The target was thioredoxin from Flavobacteriaceae.

Target sequence: MKQTVILILIIFMTSSCKRDLVKNGILMAEREAPIGFNHLRVFKDSTFEFEYTNFPNSKFYKGTINIENDTIFFNYNGKIPQFGNKAIIHKNHLIYTNGESRETLDIWLDSISK

Starting minibinder: DRRRRRRKRRIYRIMRRLAEAVTEEEAGRLARLYRELAAEFPDDGPPTFEEMLALLEDKERRPDYSPAEREIVRRLIPKLRPAIEALA

Modelled complex:
Amino acid sequence: MKQTVILILIIFMTSSCKRDLVKNGILMAEREAPIGFNHLRVFKDSTFEFEYTNFPNSKFYKGTINIENDTIFFNYNGKIPQFGNKAIIHKNHLIYTNGESRETLDIWLDSISK
Amino acid sequence: DRRRRRRKRRIYRIMRRLAEAVTEEEAGRLARLYRELAAEFPDDGPPTFEEMLALLEDKERRPDYSPAEREIVRRLIPKLRPAIEALA
């Protein structure tokens, strides 16, 4: 009885986290920066959020995407980051290809390419 | 695995705040800041100084960082190491 209640509470907690993750994205990718993580979340409505936490200047980018085959085009609301606005998906990596700086993210959730 | 990433994210938040404090603050304020942030670790407890130093040393050895990212690591370690050790 007590163990069953504990398991139900754990499932509820993890379901809450899973619900947030599903709500947050159909493509999720990240890279561990020096002190932080760079997180890309692409949502079902074709919007995206990119949290760029490279110390000391944290930035938050938003906008919409268009996907053509393995290529993702980012339409930013505002300034374009130095790593650009075009990325390709190759295996489990999302690789920005047209910026002045490099950014490669490890994909850990992909509901688009499958 | 996601639990480890969430822990690292929280640890990095502490480390960023410590870096700001060392630039502007005395040792006593660092101890108070650490205690205030420790509440963010209800399950595993706050990071030890050894855990934070190990993460920094790992960053020094990362071959995949850009020159700009290596410069960030190079500047942060001398700021963070004394602050982390002062908490011990």

None of these binders was made or assayed, so all structures and outcomes are predictions.

## Variant 1

With R2I, Y12V, E69V and I72M, the binder ranked far lower than the start and could not be placed reliably. Originally, its Tyr12 hydrogen-bonded to target Glu32 and lay against Ile35, Gly36 and Phe37, while its Glu69 formed a salt bridge with target Arg31. Valine could supply neither polar interaction. The edits also replaced the binder side chains resting on target Trp108 (Arg2) and on Pro34 and Phe55 (Ile72), so no single cause emerged.

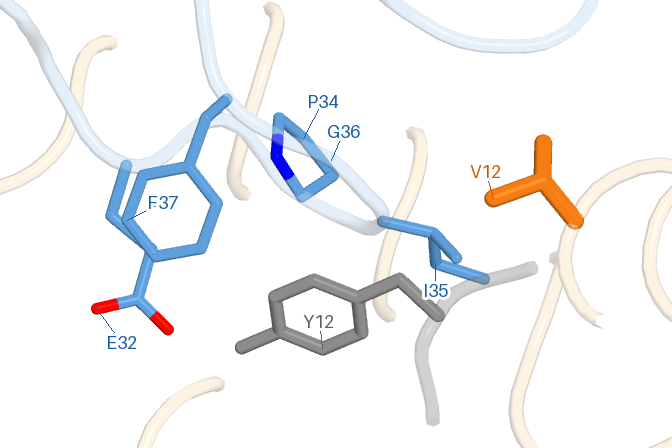
Y12V on the earlier pose, with the old side chain gray, the new one orange, and target Glu32, Ile35 and Phe37 among the blue residues. In every panel, a dashed line is a polar contact in that particular model; only those that persist from model to model count as bonds in the text.

## Variant 2

M15I with E69A was predicted to bind far worse, and no dependable pose emerged. Binder Met15 had only grazed target Ile35, making the loss of Glu69's charge pairing with target Arg31 the likelier cause, though a branched isoleucine might also have strained the first helix.

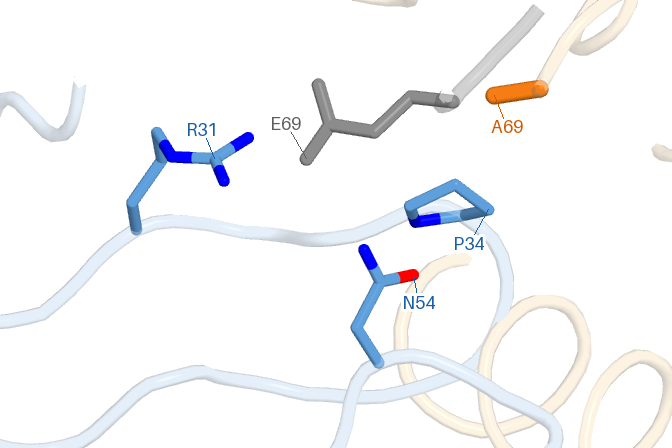
E69A on the earlier pose, near target Arg31, Pro34 and Asn54.

## Variant 3

A19G and L76F left the ranking about the same and were not kept. Like leucine, binder Phe76 lay against target Ile35 and Phe55. Nearby changes may have cancelled out: target Phe55, for example, gained binder Lys79 as a partner but lost Arg16 and Ile72.

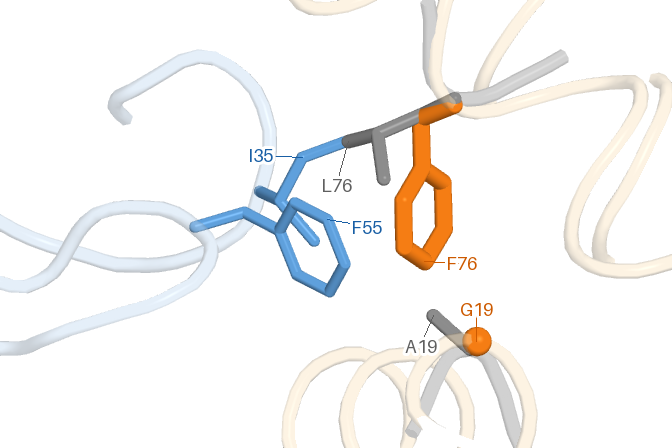
L76F and A19G overlaid beside target Ile35 and Phe55.

## Variant 4

Combining R5Q, Y12F, K59D and E69D sent the design far lower in rank, with its placement uncertain. Binder Arg5 and Lys59 had formed salt bridges with target Glu30 and Glu32, respectively. Removing one positive charge, reversing the other and deleting Tyr12's hydroxyl probably suited this acidic strand poorly. Binder Asp69 also had less reach toward target Arg31.

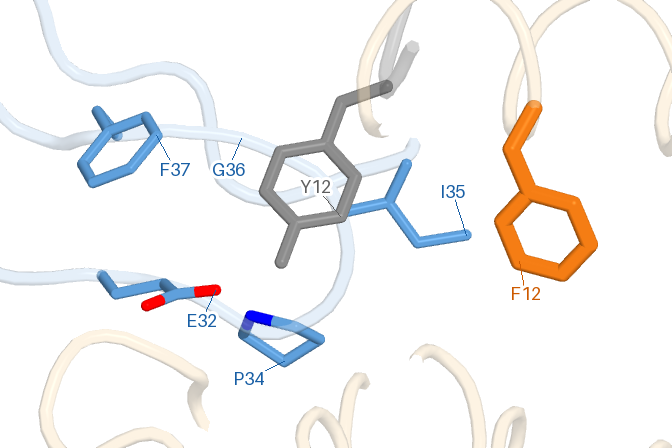
Y12F on the earlier pose, near target Glu32, Ile35 and Phe37.

## Variant 5

Y12H, R16T, R62T and Y65L gave far worse predicted binding and no trustworthy arrangement. Binder Arg16 had hydrogen-bonded to the target backbone at Ile35, and binder Tyr65 at Glu32 and Ala33. Threonine was probably too short to substitute, and leucine had no hydroxyl. Binder Arg62 had only brushed the target.

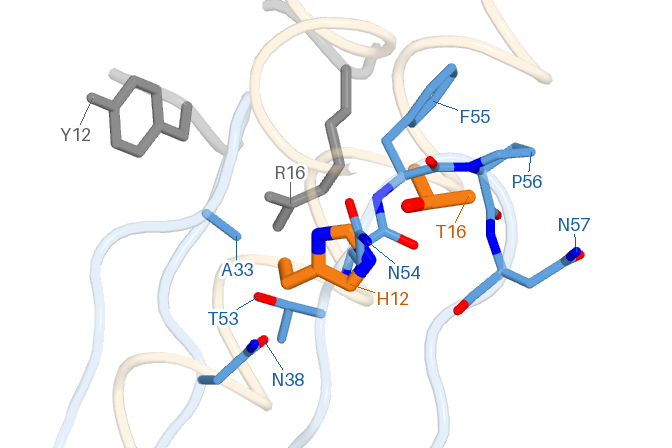
Y12H and R16T on the earlier pose, near target Ala33, Thr53 and Phe55.

## Variant 6

The pair Y12A and R16A ranked far lower, without a convincing pose. Both binder side chains had reached from the first helix to the target loop around Ile35, combining broad contact with hydrogen bonding. Alanine's methyl group presumably left that surface uncovered.

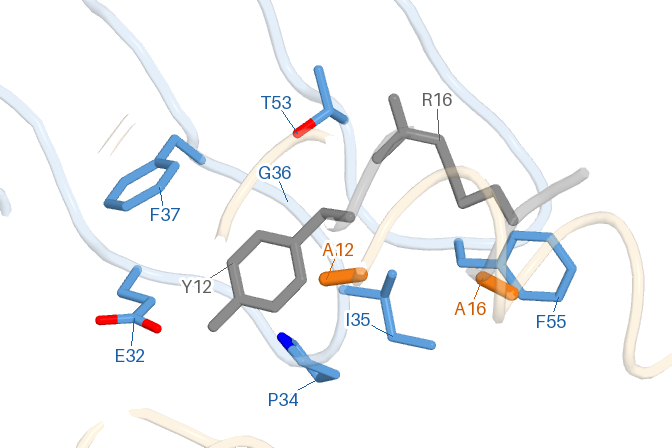
Y12A and R16A on the earlier pose, near target Glu32, Ile35, Phe37 and Phe55.

## Variant 7

Predicted binding was essentially unchanged by E40Q and V73I, so the start remained the best design so far. Binder position 40 had no lasting target contact, and Ile73 met target Pro34 as valine had, its extra carbon finding no new partner.

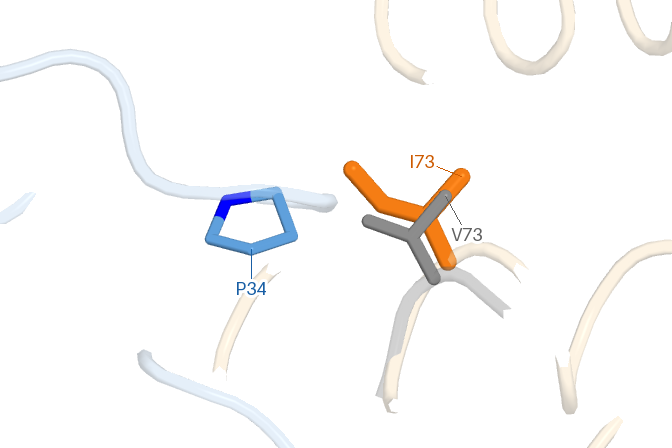
V73I beside target Pro34.

## Variant 8

Y12M with A19L ranked lower. Binder Met12 kept tyrosine's neighbours but lost the hydrogen bond to target Glu32, while Leu19 settled against target Ile35 and Phe55. Added nonpolar contact apparently did not replace the tyrosine's ring and hydroxyl, although the two edits were not separated.

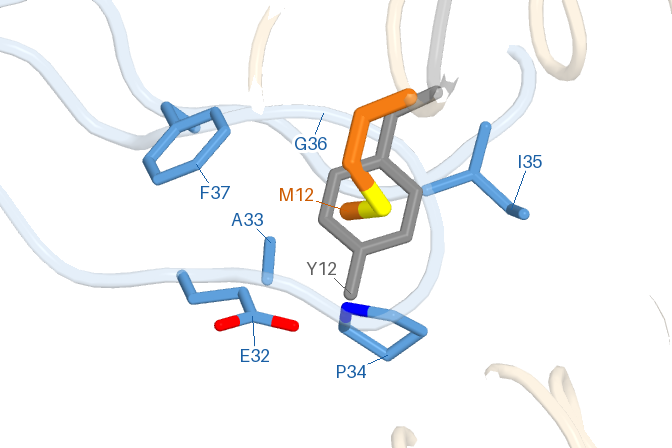
Y12M overlaid near target Glu32, Ile35, Gly36 and Phe37.

## Variant 9

A binder carrying R9K, Y12W, K59V and R62K was predicted to bind far worse, and its position was unresolved. Valine removed binder Lys59's salt bridge to target Glu32, and tryptophan may have been too bulky for Tyr12's site. Binder Lys9 and Lys62 retained their positive charge.

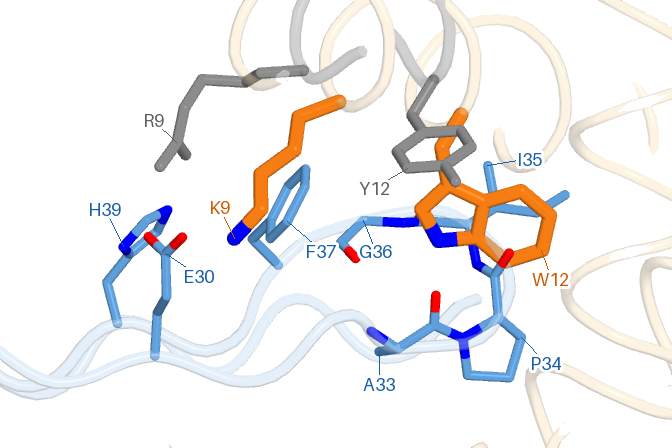
Y12W and R9K on the earlier pose, near target Ile35, Phe37 and His39.

## Variant 10

R9E, E20Q, E25K and V73I together ranked far higher, and all four were carried forward in the new best design so far. Binder Glu9 gave up arginine's salt bridge to target Glu51, yet still touched Phe37 and hydrogen-bonded to His39, so that bridge appeared dispensable. Binder Gln20 newly met target Phe55 and Pro56, perhaps because a neutral amide sat more easily than a carboxylate beside nonpolar rings. Binder Lys25 made no persistent contact, and Ile73 stayed on target Pro34. No edit could be credited alone, though V73I had appeared earlier without evident benefit.

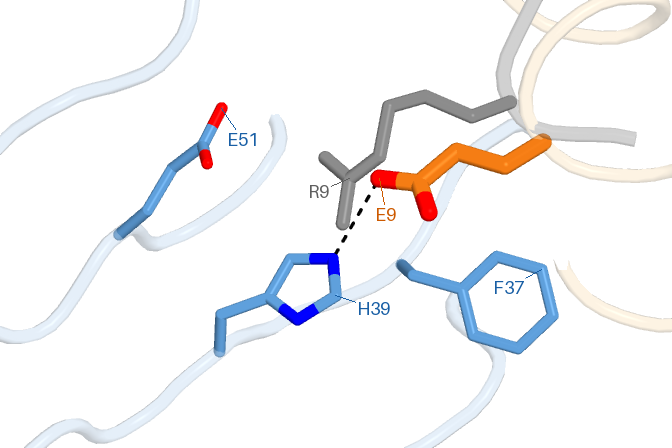
R9E beside target Phe37, His39 and Glu51.

## Variant 11

Adding P47I and A83I lowered the rank. Neither binder position steadily touched the target, but the pose shifted and binder Arg16 no longer lay against target Ile35. The contacts offered no direct explanation, though replacing a loop proline may have altered the binder's shape.

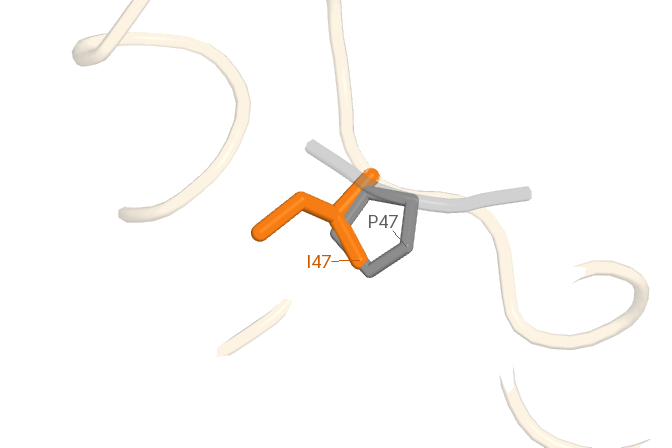
P47I, with the old binder overlaid on the new pose.

## Variant 12

R6H and K8L made predicted binding worse. In the best design so far, binder Arg6 formed a salt bridge with target Glu30, and binder Lys8 with Glu32. Both bridges disappeared, although Leu8 still touched target Phe37. This again suggested that the acidic strand favored long, positive side chains.

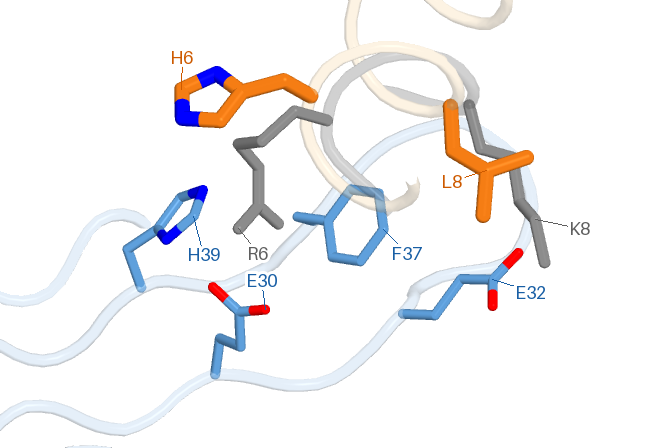
K8L and R6H near target Glu30, Glu32, Phe37 and His39.

## Variant 13

With E24Q and L76F, the variant ranked higher and became the best design so far. Binder Gln24 had no regular target partner, while Phe76 took over leucine's contacts with target Ile35 and Phe55. Binder Arg16 regained target Phe55, binder Tyr65 hydrogen-bonded to the backbone of Glu32, and binder Ile72 met Pro34. The larger ring may have seated the interface better, but it was not tried alone and had brought no gain alongside A19G in the starting design.

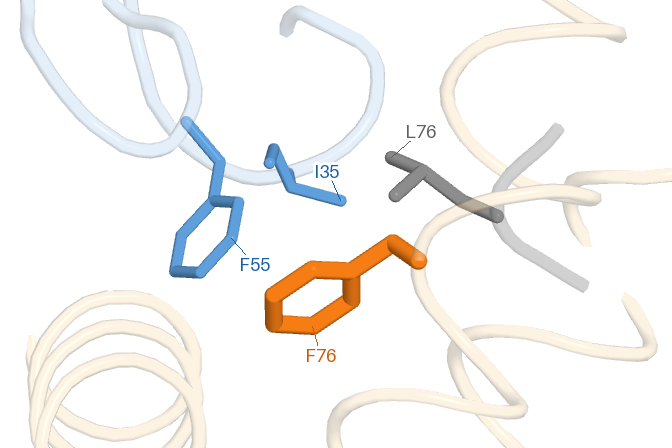
L76F beside target Ile35 and Phe55.

## Variant 14

The set A19G, R32E, P47I and K79R ranked far lower. Binder Ala19 and Lys79 had both rested on target Phe55, whereas Gly19 only skimmed it and Arg79 made no lasting contact. Positions 32 and 47 stayed outside the interface. Despite gains at Met15 and Gln20, the binder's first helix lost interactions with target Trp108, Glu30 and His39. Glycine may have loosened that helix, although variant 3 had tolerated it.

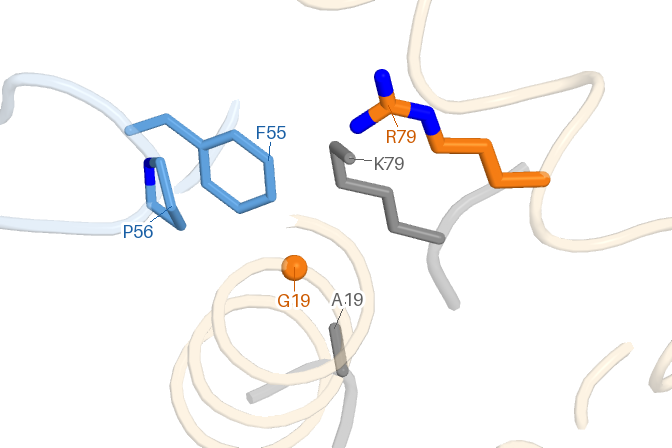
A19G and K79R near target Phe55 and Pro56.

## Variant 15

Predicted binding was far worse after E9Y, R10E, F49L and K79R. Binder Tyr9 lay against target Phe37 and His39 without glutamate's hydrogen bond, and Arg79 again failed to hold target Phe55. The pose moved, breaking binder Arg6's salt bridge and Tyr65's hydrogen bond. Binder positions 10 and 49 lacked stable target contacts, so any effect of theirs was probably indirect.

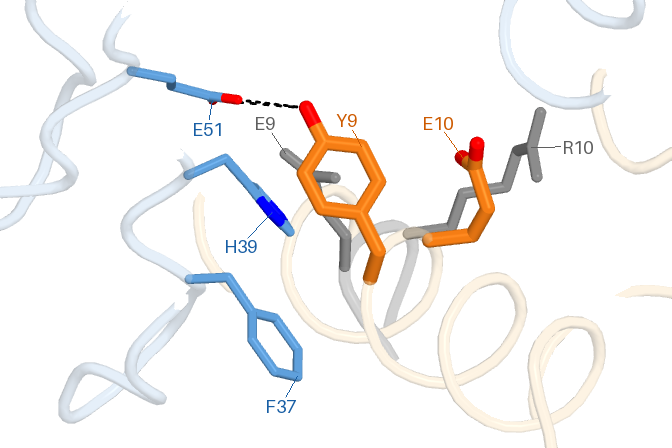
E9Y and R10E overlaid near target Phe37, His39 and Glu51.

## Variant 16

E9D plus K59E ranked far lower and yielded no reliable complex. Binder Lys59 had paired with target Glu32 and hydrogen-bonded to the backbone of Ala33 and Pro34. Glutamate could not donate those bonds and would likely repel Glu32. The shorter binder Asp9 may also have struggled to reach target His39.

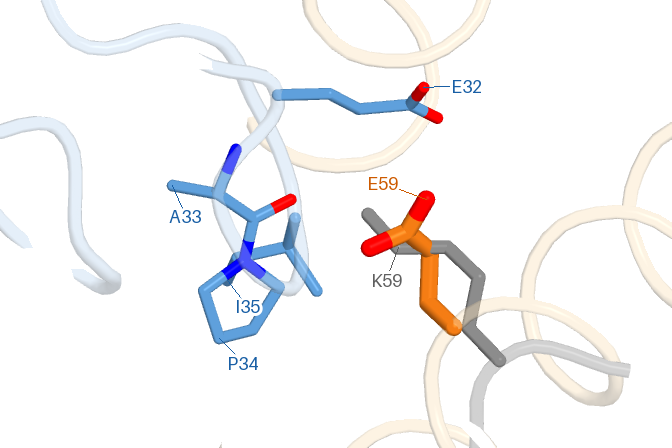
K59E on the earlier pose, near target Glu32, Ala33, Pro34 and Ile35.

## Variant 17

D1S and E26S made no appreciable difference to the rank and were not retained. Both lay in binder loops without sustained target contact, consistent with their small effect.

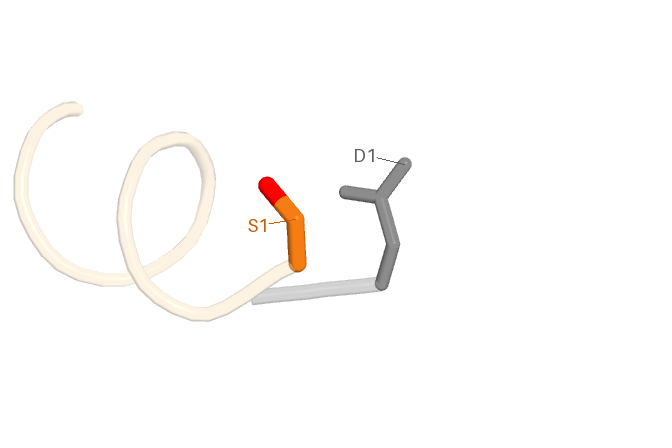
D1S, with no target residue near enough to draw.

## The resulting design

Variant 13 was the best overall. It carried R9E, E20Q, E24Q, E25K, V73I and L76F, had a confidently modelled interface and was predicted to bind far better than the start.

Final sequence: DRRRRRRKERIYRIMRRLAQAVTQKEAGRLARLYRELAAEFPDDGPPTFEEMLALLEDKERRPDYSPAEREIIRRFIPKLRPAIEALA

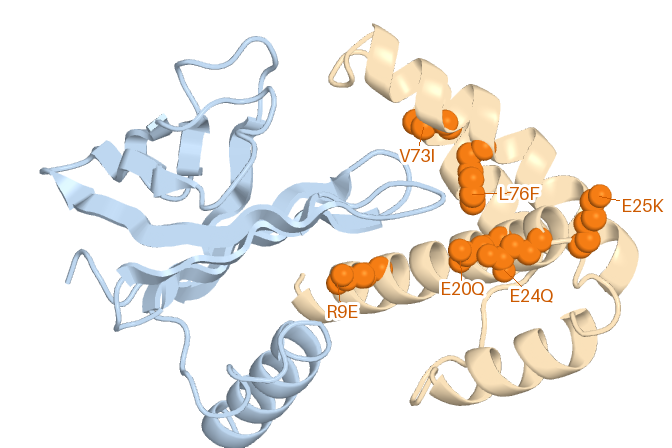
The final complex, with the target pale blue, the binder pale orange and side chains changed from the start as orange spheres.

The predictions favored long, positive side chains at binder positions 5, 6, 8 and 59, facing target Glu30 and Glu32, and a glutamate at 69 opposite target Arg31. Binder Tyr12, Arg16 and Tyr65 combined hydrogen bonds with close contact along the target stretch from Glu32 to Phe37, while position 9 appeared to suit a hydrogen-bond partner for target His39. The target's nonpolar Pro34, Ile35 and Phe55 were best matched by binder Ile72, Ile73 and Phe76, with Ala19, Gln20 and Lys79 also bordering Phe55.

The predictions disfavored every variant that replaced binder Tyr12, Lys59 or Glu69, as well as those carrying K79R or P47I or removing the charges at 6 and 8. Because these edits always came with others, they marked changes to avoid without establishing the cost of each.